Mutating a minibinder against a cupin domain-containing protein

Our target is a cupin domain-containing protein from Actinomycetota.

Target sequence: MRDNGPNPNAFDIEDATIANSNYRTTVWTGKYLQVTLMSIPPGQSIGLEVHPETDQFLRVDAGEGRCVMGPAEDQLNFSQEVSDGWAIQVPAGIWHDVLNTGDEPLKLYAVYAPVHHAQGIVHPTFEDSERDEEAGTDVPPAWTVQPH

Starting binder sequence: GKKKSSKKSAKRKRSLKMLRSAAEKLKELYAENRDFFAKNPEARKKVEAYLEKFGIELRAAKGFSEEQLDIAAARYFIAFNRIEREARKEKRR

Backbone model:
């Protein structure tokens, strides 16, 4: 699936999320929001992080996990088991992680507002995501609205 | 009568098991990556602090809510992934 944003689009997101085998696949990048699909291997997580000015919505479509959140990296105070059909809302400025606590890949999609990743970027593994972050190449397109 | 208590006890036992499992995995990571920790004293100090804290938290676990136990287990899970990813990255250089 290729990111054709910001053009009009519709697709079966549950099917796409379950079928996605990449750590991250960006599927639609608009002016104000972005949709990505994620597959997290057993025993791994998205990674504890914070987005100072981005709200994030995630939906789990397969697997077993746990989401954690808190106001600081060392002050996690929210924990919830999640599985198929669960939604996760991460407010801007809240530290968070989503852990794959099961034996199968954790399949989820995420909506960022505003846009967080490069248009159409694909990370087959966490390592690929890490390399692009270190290289500074995974940045939102200049035409997206950002809170500066 | 005992079934209400048994259900609550079973949930706590599962949360404690998760905490022990996460901390045991961190112990294994430490033992299996001695060369990495010899070269990376800051990472070594972090993992040693987590392992010491584990002993303290386990002794205090009777006073923890199920949520507190689950958050503690999550912290060890997160620490494991960070350190494992750092160790893998070092080996690739």
């Amino acid at each position: 699936m290729r990111d054709n944003g910001p053009n009009p689009n519709a697709f079966d997101i549950e099917d796409a999320t379950i079928a996605n085998s990449n750590y991250r696949t960006t599927v639609w990048t608009g002016k104000y929001l972005q949709v990505t699909l994620m597959s997290i291997p057993p025993g791994q997580s998205i990674g504890l992080e914070v987005h100072p000015e981005t709200d994030q919505f995630l939906r789990v479509d397969a697997g077993e996990g746990r989401c954690v959140m808190g106001p600081a990296e060392d002050q996690l105070n929210f924990s919830q088991e999640v599985s198929d059909g669960w939604a996760i809302q991460v407010p801007a400025g809240i530290w968070h992680d989503v852990l794959n606590t099961g034996d199968e890949p954790l399949k989820l999609y995420a909506v960022y507002a505003p846009v967080h990743h490069a248009q159409g970027i694909v990370h087959p593994t966490f390592e690929d995501s890490e390399r692009d972050e270190e290289a500074g190449t995974d940045v939102p397109p200049a035409w997206t609205v950002q809170p500066h | 009568g005992k079934k209400k208590s048994s259900k609550k006890s079973a949930k706590r036992k599962r949360s404690l098991k998760m905490l022990r499992s996460a901390a045991e995995k961190l112990k294994e990571l430490y033992a299996e990556n001695r060369d990495f920790f010899a070269k990376n004293p800051e990472a070594r100090k972090k993992v040693e602090a987590y392992l010491e804290k584990f002993g303290i938290e386990l002794r205090a676990a009777k006073g923890f809510s199920e949520e507190q136990l689950d958050i503690a287990a999550a912290r060890y899970f997160i620490a494991f992934n960070r350190i494992e990813r750092e160790a893998r990255k070092e080996k690739r250089r």

Every structure and every effect on binding here is a computer prediction, not a measurement.

We begin with F77M, and the modelled interface deteriorates. Phe77, on the binder's fourth helix, rests against the target's Gly43, Gln44, Leu99 and Asn100, where a loop meets a strand. Methionine keeps the other contacts but loses Asn100. A broad, rigid ring probably covers this surface better than a thin, flexible chain, and we keep the phenylalanine.

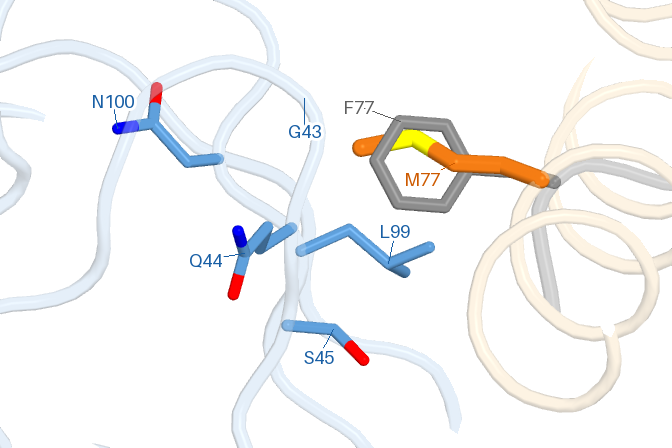
F77M beside target Gly43, Gln44, Leu99 and Asn100, with the old side chain gray, the new one orange and the target's residues blue. Each close-up shows one of several predicted models, with close polar atoms joined by dashes; some don't hold up in repeat predictions, and the text doesn't count them.

Round two pairs R82K with R92E, leaving the modelled interface essentially unchanged. Both sit on the fourth helix. Arg82 lies against the target's Leu48 and forms a salt bridge with Glu73, whereas lysine only grazes Glu73. Arg92 touches the target's Glu127 but is close to the like-charged Arg131, and glutamate there makes no lasting contact. Relief from repulsion may offset the lost bridge, or both effects may be small. Neither mutation is kept.

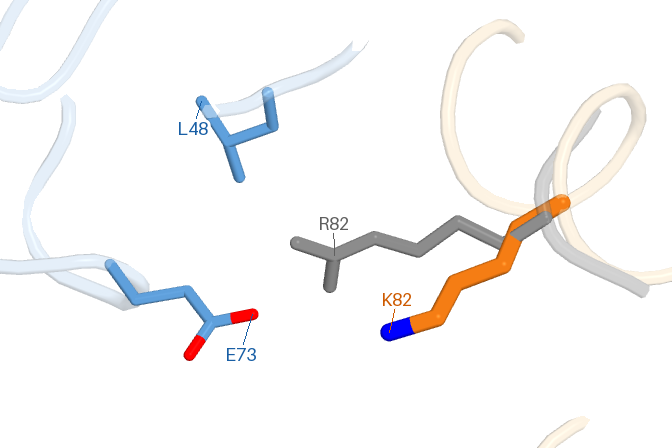
R82K with target Leu48 and Glu73.

With K89Y, the modelled interface deteriorates. The binder's Lys89 faces an acidic helix on the target, leaning on Glu130 and pairing with Glu134. Tyrosine offers only a hydrogen bond to Glu134, and farther away the binder's Ile71 loses touch with target Ser79. This acidic patch seems to prefer a positive charge to a neutral donor, so Lys89 stays.

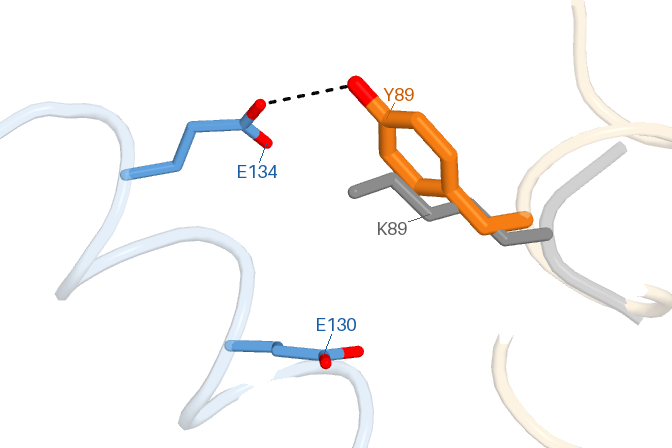
K89Y with target Glu130 and Glu134.

Round four brings S15D, F64M and I71L, and the modelled interface improves. On the binder's first helix, Ser15 has no steady partner, while aspartate forms a salt bridge with the target's Arg66, though it also sits near the target's Glu81. The binder's Lys11 now approaches Arg66 as well, a meeting of like charges. Loop position 64 stays off the target with either side chain, and Leu71 touches target Leu76, Asn77 and Ser79 just as isoleucine does. The new bridge is a tempting explanation, but we cannot separate the mutations. All three enter the working design.

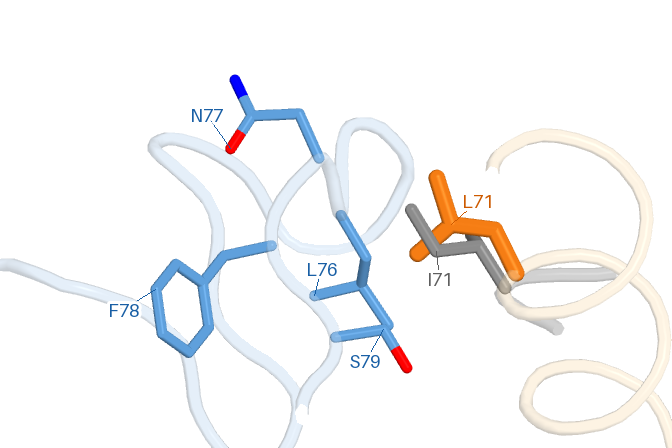
I71L with target Leu76, Asn77, Phe78 and Ser79.

Next is A79G, under which the modelled interface deteriorates sharply. Neither alanine nor glycine at this binder position holds a contact with the target, so contacts do not explain the result. Position 79 does lie within the fourth helix, among residues that grip the target, and glycine's backbone freedom may destabilize that helix. We retain the alanine.

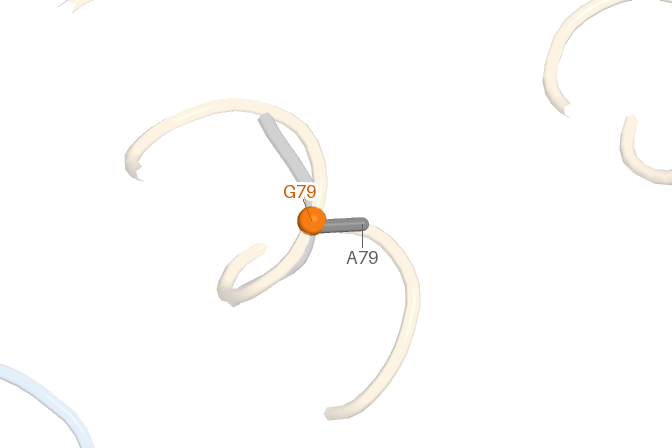
A79G, with no target residue near enough to be drawn.

The modelled interface improves in round six, with E67K and R88K, both on the fourth helix. Glu67 only brushes the target's Asn77, but lysine settles against that strand residue and donates a hydrogen bond to its backbone, which a charged glutamate cannot do. Meanwhile, Arg88 has a salt bridge to target Glu127, and Lys88 has no steady partner. The gain at 67 may outweigh that loss, although neither is tested alone. The working design takes both.

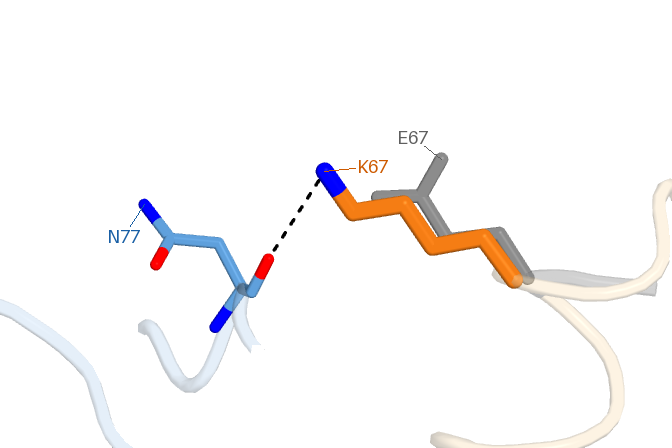
E67K with target Asn77.

When F77Q, R82E and R85M go in together, the modelled interface deteriorates severely, and the binder can no longer be placed with confidence. We can therefore discuss only what is removed: the Phe77 ring over the target's Gly43, Gln44, Leu99 and Asn100, the Arg82 bridge to Glu73, and the hold of Arg85 on the Ser45 backbone and Phe126. Glutamate at 82 would also face a like charge if the pose held. Any of these could contribute, and all three mutations are dropped.

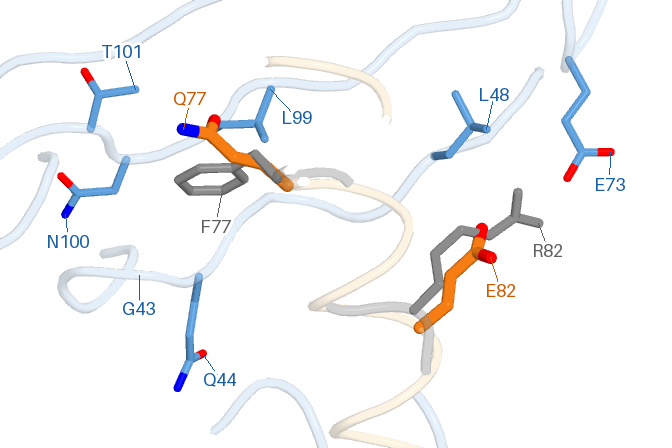
F77Q and R82E with target Gly43, Gln44, Leu48, Glu73, Leu99, Asn100 and Thr101.

Round eight tries K25R, and the modelled interface holds about level. From the binder's first helix, Lys25 hardly reaches the target's Gly43. Arginine rests against it and hydrogen-bonds to its backbone. Why does that not help? Perhaps the bond only repays the cost of displacing water and fixing a long side chain in place. The working design keeps its lysine.

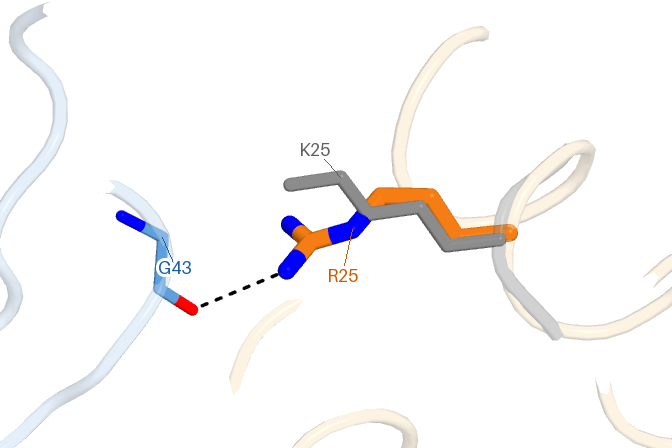
K25R with target Gly43.

Then comes N81V, and the modelled interface improves. The binder's Asn81, on the fourth helix, touches target Gln44 and hydrogen-bonds to the Gly43 backbone. Valine gives up the bond and keeps the Gln44 contact. Farther along the helix, the binder's Asp70 gains packing and a salt bridge with target Arg66, plus a hydrogen bond to Ser79. A compact nonpolar side chain may let the whole helix seat better. Val81 joins the working design.

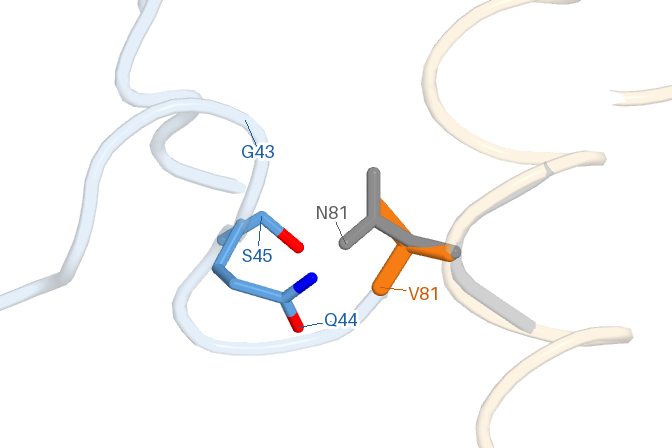
N81V with target Gly43, Gln44 and Ser45.

In round ten, R14K makes the modelled interface deteriorate. Arg14, on the binder's first helix, forms a salt bridge with the target's Glu81, which lysine scarcely touches. The binder also loses the Lys11 contact with Glu81 and the Asp70 bond to Ser79. Since the charge is the same, arginine's extra reach and broad guanidinium group probably matter, and we leave it in place.

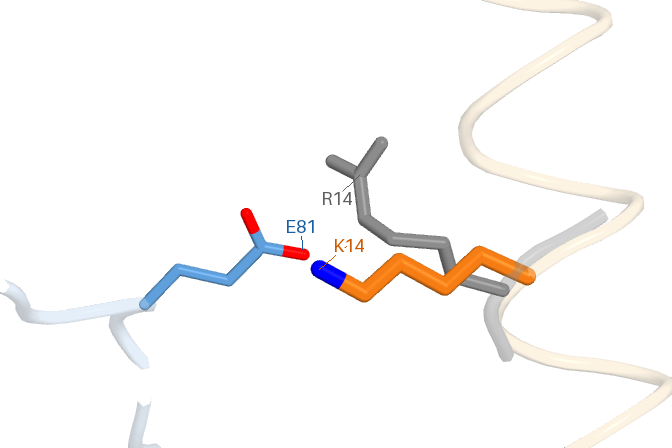
R14K with target Glu81.

One residue along we try D15F, and the modelled interface deteriorates badly. The binder's Asp15 bridges to target Arg66 despite the nearby Glu81, while phenylalanine only skims those two. Binder Lys11 moves away from both, and Met18 loses its contact with target Thr101. A bulky, uncharged ring appears to suit this charged spot poorly and may shift the first helix. Asp15 remains.

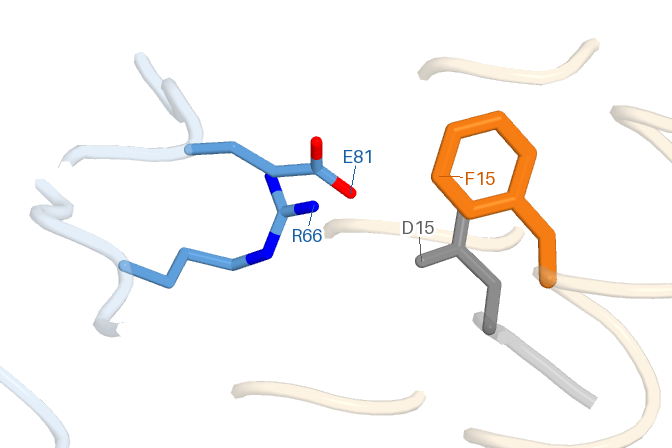
D15F with target Arg66 and Glu81.

Round twelve returns to binder position 81 with V81K, and the modelled interface deteriorates steeply. Lysine still touches target Gln44 and even restores the hydrogen bond to the Gly43 backbone. Its neighbours pay, however: binder Glu84 and Arg85 both lose their bonds to Gln44, and Arg85 also loses the Ile46 backbone. The long, charged chain may crowd or repel Arg85. Asparagine and lysine both bond to Gly43 and both trail valine, which we keep.

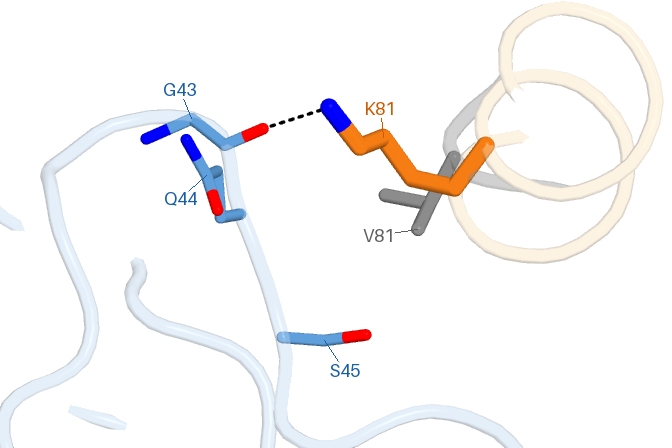
V81K with target Gly43, Gln44 and Ser45.

With R85V, the modelled interface deteriorates so far that no reliable binding arrangement emerges. The binder's Arg85 hydrogen-bonds to target Gln44 and to the backbone of Ser45 and Ile46, while lying against Phe126 on a target helix. Valine has neither the reach nor the donor groups for this job. Together with round seven, where methionine replaces it, this single mutation suggests that Arg85 is an anchor, and it stays.

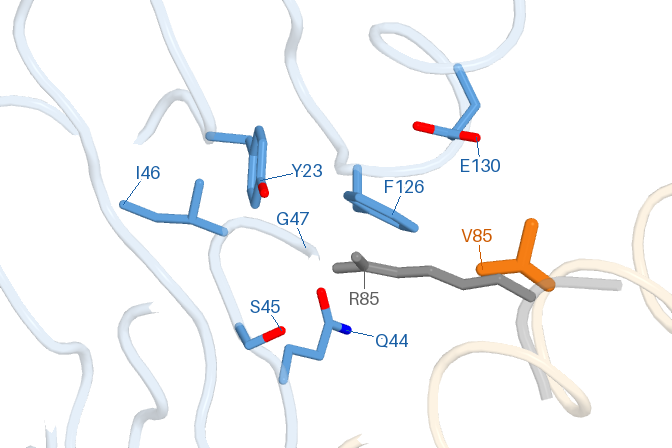
R85V with target Tyr23, Gln44, Ser45, Ile46, Gly47, Phe126 and Glu130.

Round fourteen combines K4E and Y50F, and the modelled interface deteriorates markedly. These positions, on the binder's first and third helices, have no steady target contact before or after. The only contact lost is the bond from binder Asp70 to target Ser79, which hardly explains so large a drop. The charge reversal or the missing hydroxyl might act indirectly, but we cannot tell. Both mutations are set aside.

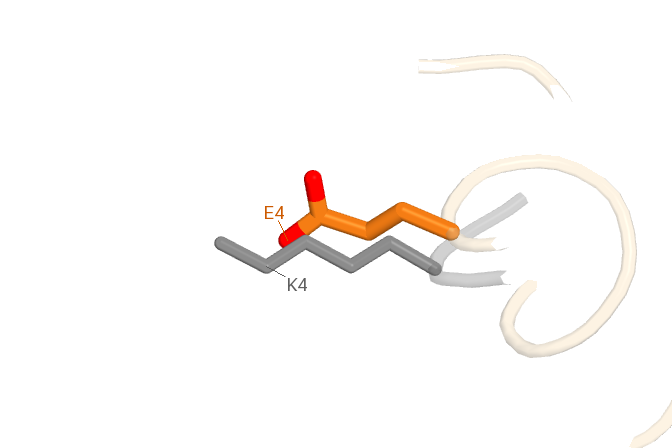
K4E, with the old binder laid onto the new pose and no target residue close enough to draw.

Now take M18W, K67Y and D70Q, with which the modelled interface deteriorates heavily. Met18 touches target Thr101, and tryptophan spreads onto Arg66 and Leu99 as well. Tyr67 keeps the backbone bond to target Asn77 and lies against it. Gln70 still touches Arg66, but trades aspartate's salt bridge for a hydrogen bond and loses Ser79. Elsewhere, the binder's Asp15 bridge to Arg66 disappears, as do the contacts of Lys11 with Glu81 and Leu71 with Asn77. Losing the charge pairing around Arg66 is a plausible cause, though no single mutation can be blamed. None is kept.

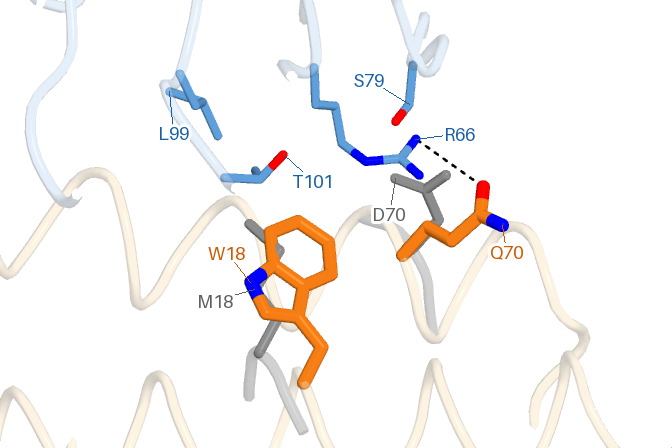
M18W and D70Q with target Arg66, Ser79, Leu99 and Thr101.

The best design overall is thus the working design from round nine, carrying S15D, F64M, E67K, I71L, N81V and R88K. Its modelled interface is greatly improved over the start and is predicted with confidence.

Final binder sequence: GKKKSSKKSAKRKRDLKMLRSAAEKLKELYAENRDFFAKNPEARKKVEAYLEKFGIELRAAKGMSEKQLDLAAARYFIAFVRIEREAKKEKRR

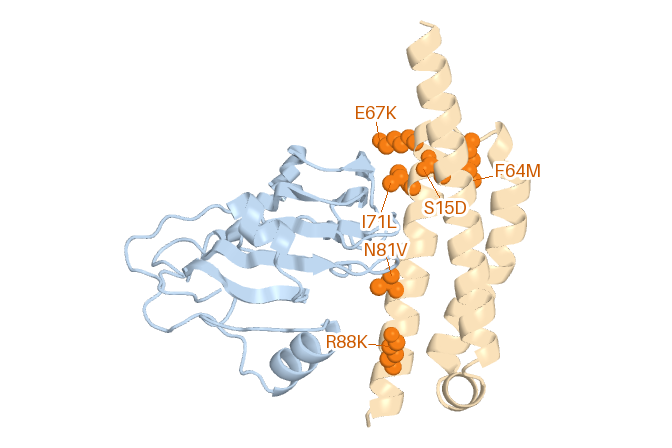
The final complex, with the target pale blue, the binder pale orange and the side chains that differ from the start as orange spheres.

So what does this target want? Along the binder's fourth helix, the predictions favor arginine at 85 to hold the target's Gln44 to Ile46 loop, an aromatic ring at 77 against Leu99 and its neighbours, and a compact nonpolar residue at 81 beside Gln44. They also favor a positive charge at 89, facing target Glu130 and Glu134. The best design adds Lys67 and Leu71 against target Asn77, Ile78 on Leu48 and Leu99, and Arg82 paired with Glu73, although none of these is tested alone.

On the target's charged strands, the predictions favor complementary charges: binder Arg14 for Glu81, and Asp15, probably with Asp70, for Arg66. They disfavor shortening Arg85 to valine, a bulky ring at 15, lysine at 81 and glycine at 79 within the binding helix. They also counsel care with residues that never touch the target, and against chasing a new hydrogen bond at the expense of the contacts around it.